Fitting a nanobody to the helices of a phage integrase family recombinase

The surface this nanobody covers is mostly helical, with aromatic and aliphatic side chains bordered by acidic and small polar ones. It belongs to a site-specific recombinase of the phage integrase family, from Enterobacteriaceae. Every structure and binding outcome here comes from computation rather than experiment.

Target sequence: MSIKKLDDGRYEVDIRPRGRDGKRIRRKFERKAEAVAFERYTIAYASQKEWAGQRADRRTLSELLDIWWKYHGQNHEHGTKEFNHLLKTISGIGDIPVSRMSKRALMDYRSMRLRDGISAATINRDMYRLSGMFTKLIQLDEFSGQHPIPTDCRHWRRPTLK

Starting nanobody: QVQLVESGGGSVQAGGSLRLSCAASGRTSSIILMAWFRQAPGKERENVAVIFFNSGSTYYAESVKGRFTISRDNAKNTVYLQMNSLKPEDTAVYYCAALDTSSRYSPGGNFFQYWGQGTQVTVSS

Computed backbone of the complex, before any changes:
């Protein structure tokens, strides 16, 4: 039962609207009707948000870099070097919304860098750093949903030219 | 849509100070961050400092940490670079740059679409 009457006469809503692995929400209300309405609204909202959640993130790569720098990079050993590399990489991809991150976008970046004479090893390091930024953002609970950098984009090999 | 005007450059003796200003005008409400770059003769343009408008966080290149301070006056849409303990190797043209939401169309890795004309800083030994 997700609603419980407390000893002081109030009603506590205690739910995990996204299941066992989801965030626990607890809230107290003076009236049972308020608790019931909150429970119904919260469950409905979580179901809607889960469906749209991965496509609803409108933040761009520079906005995510800001969050990464604020909460991790500026306090991290070598963070200054990592920031400089991340800024250059994001500049090369473009400051797109994270919802627009795709294998095609990363392949276009790689093609551009190869045409500029940059080694495949350097491009792989660009991808590892960018992947690391998102991994850290997920660990900080600042980014949710699927990690936007596919695993096979970190071990890219140069195509054979004719 | 955004215009940037630098000021405050000039000549100074080593150990001296200068304060650069970058006034932004036009559709400034969409600015996400502003940055200072510099380019010395025969060298590539390099990032010196960044300020994020949302968080207020600042970044500095290793070569200027502790000597340069980037700051913002929100009321005037102006960003400053306070340069202290200047060295001859700081001699360069200094550029102000801005990223806003419309700058996302910058192909080829140059997402700073708005640049000032640059201001010369010369540090004599």
């Amino acid at each position: 039962m997700s609603i419980k009457k407390l000893d002081d006469g109030r009603y506590e809503v205690d739910i995990r609207p996204r299941g066992r692995d989801g965030k626990r929400i607890r809230r107290k209300f003076e009236r049972k009707a308020e608790a019931v309405a909150f429970e119904r609204y919260t469950i409905a909202y979580a179901s809607q948000k889960e469906w749209a959640g991965q496509r609803a993130d409108r933040r761009t790569l520079s906005e995510l870099l800001d969050i990464w720098w604020k909460y991790h990079g500026q306090n991290h050993e070598h963070g200054t070097k990592e920031f400089n590399h991340l800024l250059k990489t994001i500049s090369g991809i473009g400051d797109i919304p994270v919802s627009r991150m795709s294998k095609r976008a990363l392949m276009d970046y790689r093609s551009m860098r190869l045409r500029d004479g940059i080694s495949a090893a350097t491009i792989n390091r660009d991808m590892y750093r960018l992947s690391g930024m998102f991994t850290k953002l997920i660990q900080l609970d600042e980014f949710s949903g699927q990690h936007p950098i596919p695993t096979d984009c970190r071990h890219w090999r140069r195509p054979t030219l004719k | 849509q955004v215009q940037l005007v630098e000021s405050g450059g000039g000549s100074v003796q080593a150990g001296g100070s200068l304060r650069l200003s970058c006034a932004a005008s036009g559709r400034t409400s969409s600015i996400i961050l502003m940055a200072w770059f510099r380019q010395a003769p025969g060298k590539e343009r390099e990032n010196v400092a960044v300020i994020f408008f949302n968080s207020g966080s600042t970044y500095y290149a290793e070569s200027v940490k502790g000597r340069f301070t980037i700051s913002r006056d929100n009321a005037k849409n102006t960003v400053y670079l306070q340069m202290n303990s200047l060295k001859p190797e700081d001699t360069a043209v200094y550029y102000c740059a801005a990223l806003d939401t419309s700058s996302r169309y910058s192909p080829g890795g140059n997402f700073f679409q708005y640049w000032g004309q640059g201001t010369q800083v010369t540090v004599s030994s």

Numbering is sequential along each chain. At the start, the binder's CDR2 loop lies across target Asp66, Trp69 and Phe83, while CDR3 reaches Leu87 and Ser91. Each round edits the best version so far, called the working design.

Round 1 makes p.Tyr59Leu in CDR2, where the tyrosine rests against target Trp69, Thr80 and Phe83. The variant shows far poorer predicted binding and is dropped. No reliable bound arrangement emerges, perhaps because leucine cannot replace a flat ring beside two aromatic residues.

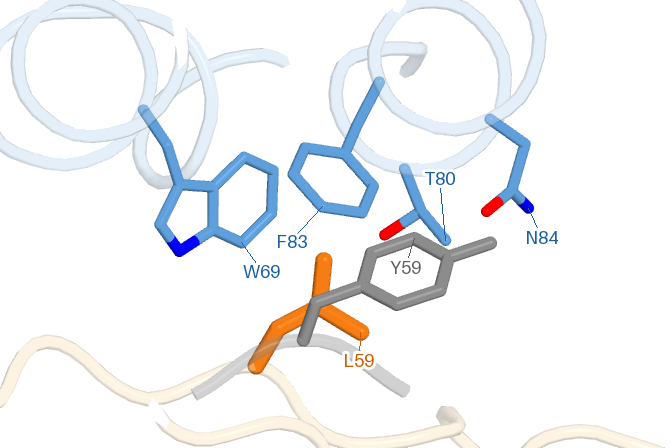
The p.Tyr59Leu edit, with the old side chain gray, the new one orange, and target Trp69, Thr80, Phe83 and Asn84 blue. Only one of the repeated predictions is pictured each time, with dashes for its possible hydrogen bonds; some don't hold up in repeat predictions, and the text doesn't count them.

Round 2 makes p.Phe112Leu in CDR3, where the phenylalanine has no consistent target contact. This variant is predicted to bind more tightly and becomes the working design. Leu112 meets target Leu87 and the binder shifts: its Asn47 and Ser57 gain hydrogen bonds to target Asn84 and Asp66 respectively, while its Phe111 stops pressing on Ile90 and Ser91. The smaller side chain may let the whole binder settle differently.

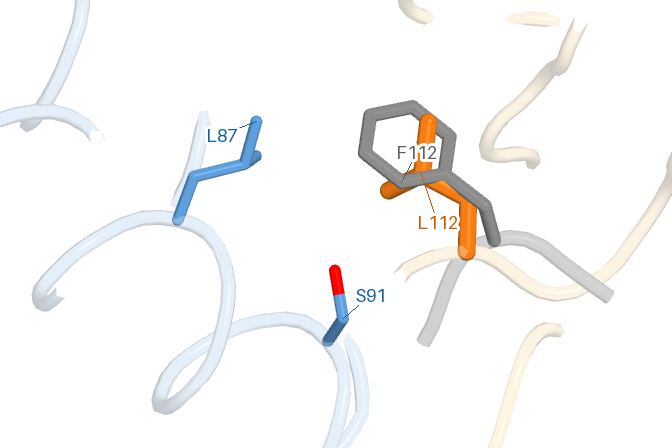
The p.Phe112Leu edit near target Leu87 and Ser91, with the old binder overlaid on the new pose.

Round 3 makes p.Val50Leu + p.Phe52Lys + p.Tyr105Gln. In CDR2, Val50 touches target Phe83, and Phe52 touches Leu65, Asp66 and Phe83. In CDR3, Tyr105 lies against target Gly92 and Met112 and hydrogen-bonds to Asp116. With these edits, the binder is expected to hold the target far less firmly, so they are discarded. Its placement becomes uncertain. A lysine charge beside hydrophobic residues is a plausible cause, but no edit is isolated.

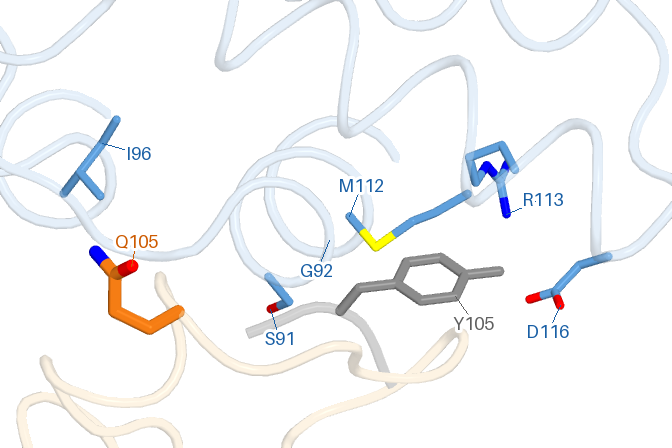
The p.Tyr105Gln edit, overlaid on the earlier pose, near target Gly92, Met112 and Asp116.

Round 4 makes p.Tyr59Asp + p.Tyr105Ser + p.Leu112Arg. Binder Tyr59 now adds a hydrogen bond with target Asn84 to its ring contacts, Tyr105 sits as before, and Leu112 touches target Leu87. Modelled in complex, the variant is seemingly a far weaker binder and is set aside. It finds no dependable position, possibly because two packing residues become charged.

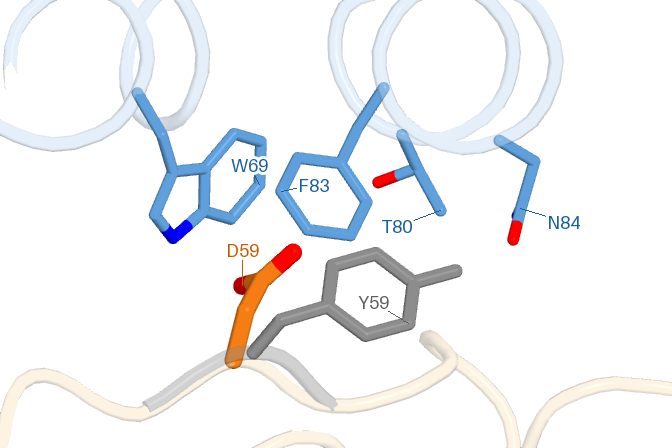
The p.Tyr59Asp edit, overlaid on the earlier pose, near target Trp69, Phe83 and Asn84.

Round 5 makes p.Ser106Pro at a CDR3 serine with no stable target contact. The edit boosts predicted binding and is kept. Pro106 only grazes target Ser91 and Gly92, while binder Tyr105 gains contact with target Tyr109. Proline restricts the backbone, so it may steady a useful loop shape.

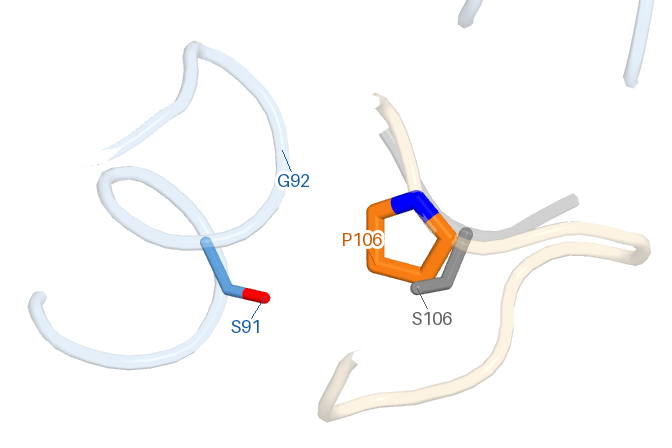
The p.Ser106Pro edit beside target Ser91 and Gly92.

Round 6 makes p.Ile32Val + p.Thr101Ser + p.Gly108Arg. Ile32 in CDR1 leans on target Asp95. In CDR3, Thr101 brushes that aspartate and Gly108 has no regular partner. The variant shows better predicted binding, and all three edits carry forward. The new contacts are faint: Val32 with target Ser62 and Asp95, Ser101 with Asp95, and Arg108 with Asp116. They do not explain the gain.

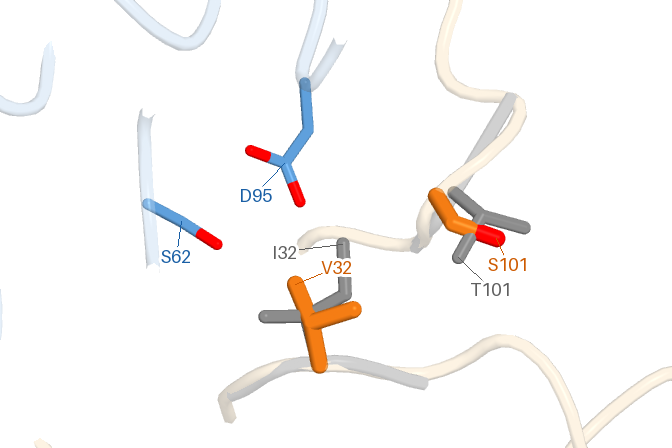
The p.Ile32Val and p.Thr101Ser edits near target Ser62 and Asp95.

Round 7 makes p.Tyr59Phe, removing the hydroxyl from the tyrosine that bonds to target Asn84. This variant is predicted to bind about as tightly as the working design, which stays. Phe59 loses the bond but still meets target Trp69, Thr80 and Phe83, suggesting that the ring matters more than the hydroxyl.

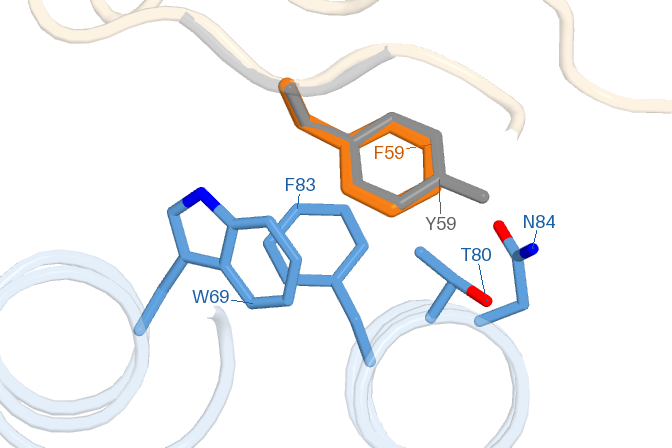
The p.Tyr59Phe edit among target Trp69, Thr80, Phe83 and Asn84.

Round 8 makes p.Phe52Asn, replacing the ring that covers target Leu65, Asp66 and Phe83. With this edit, the modelled binder holds the target less firmly, so phenylalanine stays. Asn52 hydrogen-bonds to target Ser62 and Asp66 but leaves Leu65 and Phe83, and the binder's bonds from Ser57 to Asp66 and Thr58 to Trp69 disappear. The new polar contacts apparently cannot repay those losses.

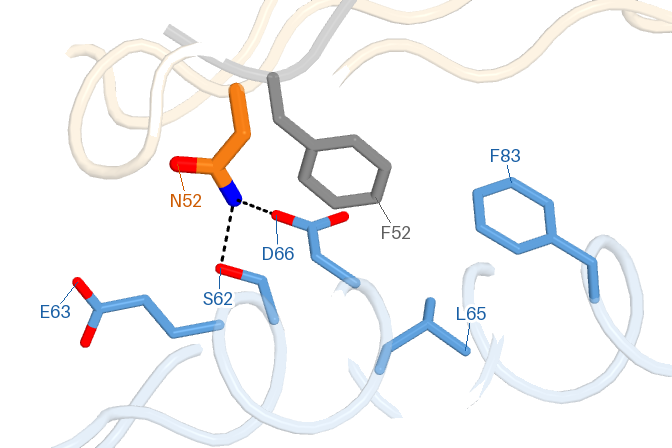
The p.Phe52Asn edit near target Ser62, Leu65, Asp66 and Phe83.

Round 9 makes p.Phe52His + p.Asp100Asn + p.Tyr105Trp. Binder Phe52 covers the same patch, Asp100 skims target Asp95, and Tyr105 spans Gly92, Met112, Arg113 and its hydrogen-bond partner Asp116. Modelled on the target, the variant appears a far weaker binder and is dropped. His52 trades target Leu65 and Phe83 for Ser62 and Glu63, and Asn100 has no lasting contact. Trp105 lies against target Asp108, Tyr109 and Met112, without the Asp116 bond. Lost hydrophobic packing at position 52 may again contribute, though the edits cannot be separated.

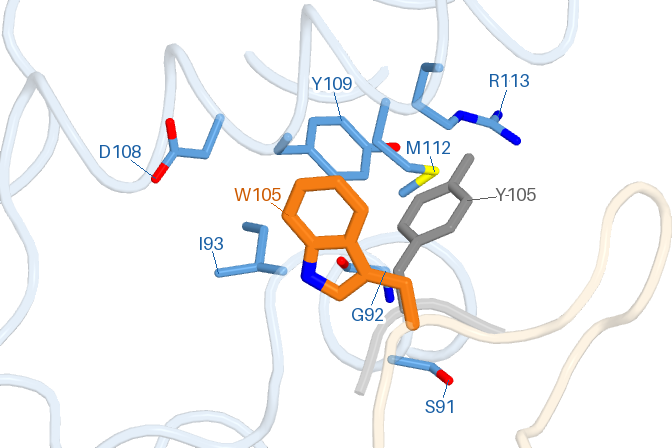
The p.Tyr105Trp edit near target Asp108, Tyr109 and Met112.

Round 10 makes p.Tyr59Arg at the tyrosine touching target Trp69, Thr80, Phe83 and Asn84. The edit reduces predicted binding and is not kept. Arg59 retains only Trp69 and Phe83, and binder Asn47 loses its Asn84 bond, although binder Gln113 gains bonds to target Ser91. Arginine's flat end may partly mimic a ring, which would fit a milder loss than with leucine.

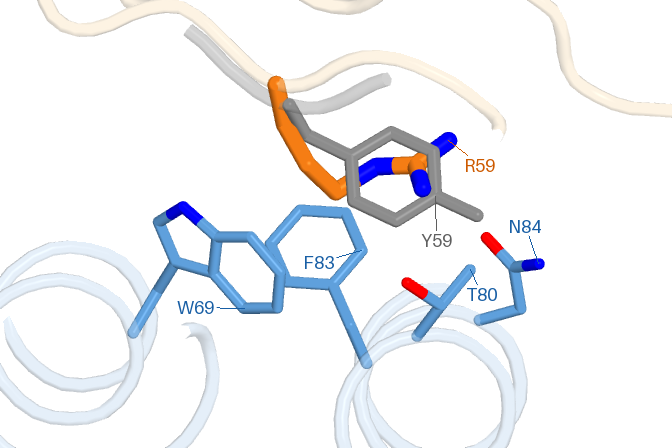
The p.Tyr59Arg edit among target Trp69, Thr80, Phe83 and Asn84.

Round 11 makes p.Arg108Tyr, where the arginine just reaches target Asp116. The variant shows essentially unchanged predicted binding, and the working design stands. Tyr108 touches Asp116 equally lightly, and binder Tyr105 loses contact with target Met112. A positive charge at position 108 seems dispensable.

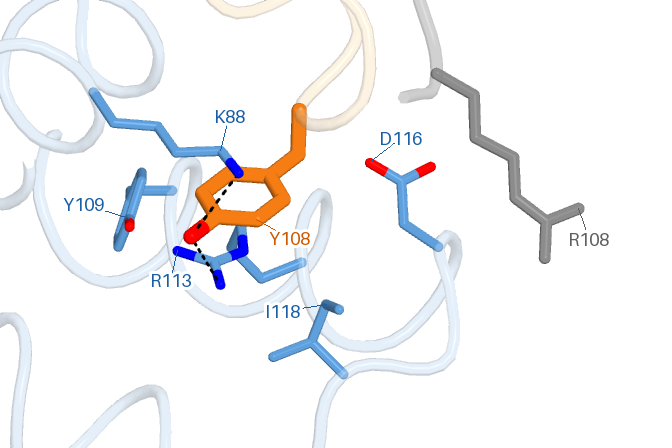
The p.Arg108Tyr edit near target Arg113 and Asp116, with the old binder overlaid on the new pose.

Round 12 makes p.Ser55Thr + p.Tyr59Phe + p.Leu112Gly. Binder Ser55 hydrogen-bonds to target Asp66, Tyr59 occupies its aromatic patch, and Leu112 meets target Leu87. This variant is predicted to bind less tightly and is discarded. Thr55 keeps the bond and Phe59 the ring contacts, but Gly112 gives up Leu87 and merely skims target Ser91. Binder Phe111 also stops resting on target Asn84 and Lys88. Since p.Tyr59Phe alone is neutral, the missing leucine is a reasonable but unproven suspect.

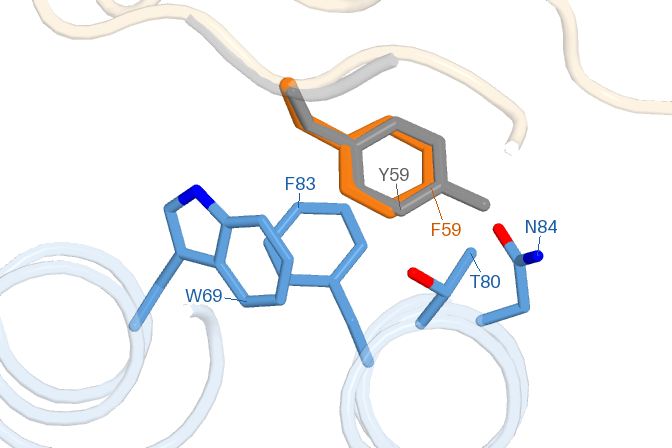
The p.Tyr59Phe edit beside target Trp69, Thr80, Phe83 and Asn84.

Round 13 makes p.Phe52Tyr + p.Thr58Met + p.Arg108Glu. Binder Phe52 contacts target Leu65, Asp66 and Phe83, Thr58 makes a backbone hydrogen bond to Trp69, and Arg108 brushes Asp116. With these edits, the binder is expected to hold on less firmly, and none is kept. Tyr52 bonds to the backbone of target Ser62 and leaves Leu65 and Phe83, Met58 hardly reaches Trp69, and Glu108 puts a negative charge beside Asp116. Any of these could contribute.

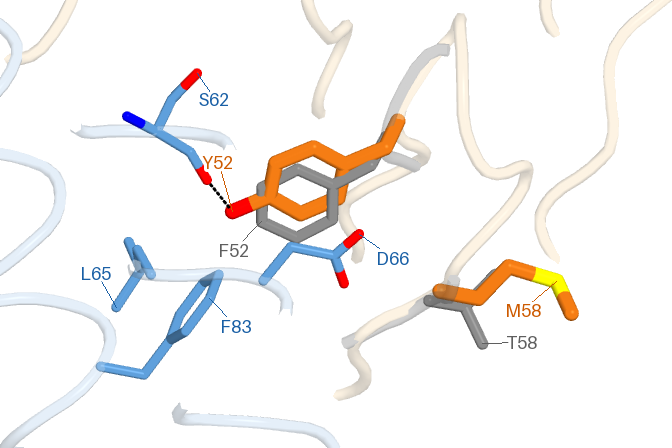
The p.Phe52Tyr and p.Thr58Met edits with target Ser62, Leu65, Asp66 and Phe83.

Round 14 makes p.Ser30Asn + p.Tyr105Ala + p.Asn110Tyr. Of the old residues, only Tyr105 consistently engages the target, at Gly92, Met112, Arg113 and Asp116. Modelled in complex, the variant is seemingly no different as a binder, so the working design stays. Ala105 makes only glancing contacts, and Asn30 and Tyr110 make no steady ones. Tyr105 may matter less than its contacts suggest, unless the other edits compensate.

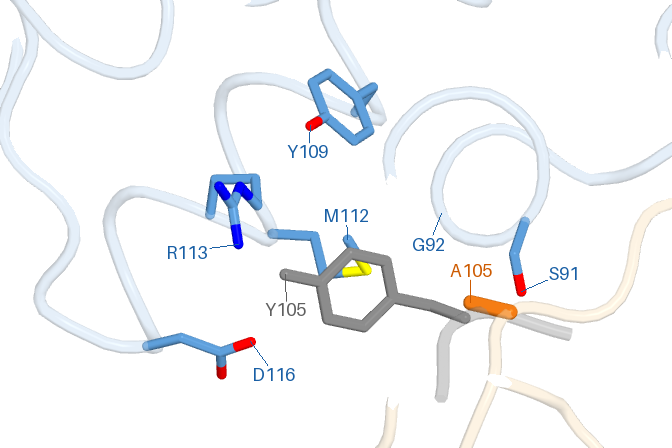
The p.Tyr105Ala edit near target Gly92, Met112, Arg113 and Asp116.

Round 15 makes p.Pro107Gly at a CDR3 proline with no persistent target contact. The edit leaves predicted binding about as it was and is not adopted. Gly107 has only marginal contact with target Asp116, and rigidity here seems unimportant.

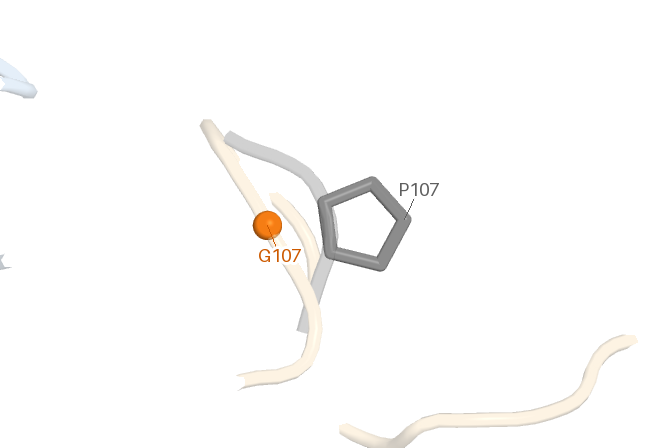
The p.Pro107Gly edit, with no target residue close enough to draw.

The best design is the one from round 6, carrying p.Ile32Val + p.Thr101Ser + p.Ser106Pro + p.Gly108Arg + p.Phe112Leu. It is predicted to bind far better than the start, with a confidently modelled interface.

Final sequence: QVQLVESGGGSVQAGGSLRLSCAASGRTSSIVLMAWFRQAPGKERENVAVIFFNSGSTYYAESVKGRFTISRDNAKNTVYLQMNSLKPEDTAVYYCAALDSSSRYPPRGNFLQYWGQGTQVTVSS

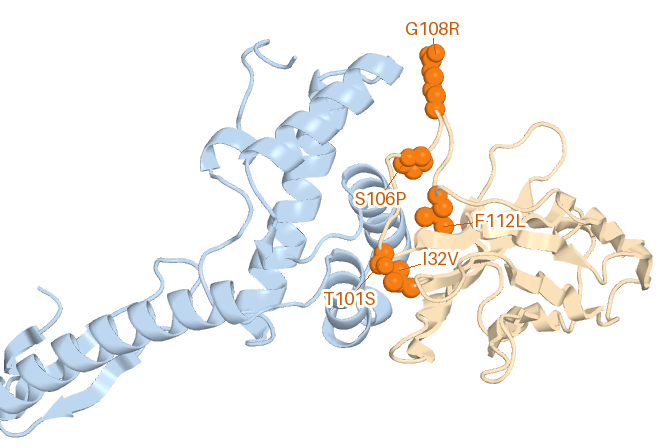
The final complex, with the target pale blue, the binder pale orange, and side chains that differ from the start as orange spheres.

The predictions favor two aromatic anchors in the binder's CDR2: phenylalanine at 52 against target Leu65 and Phe83, and tyrosine or phenylalanine at 59 against Trp69, Thr80 and Phe83. Around them, binder Asn54 hydrogen-bonds to target Glu63, Ser55 and Ser57 to Asp66, and Asn47 to Asn84, though none of these is tested alone. In CDR3, the predictions favor leucine at 112, which joins binder Phe111 on target Leu87, and proline at 106 beside target Ser91.

Binder positions 107 and 108 look tolerant, and 105 accepts alanine in one combination. The edits to avoid are those that remove the ring at 59 or trade hydrophobic contact at 52 for hydrogen bonds. Glycine or arginine at 112 and an acidic residue beside target Asp116 also look unfavorable, although that evidence comes only from combined edits.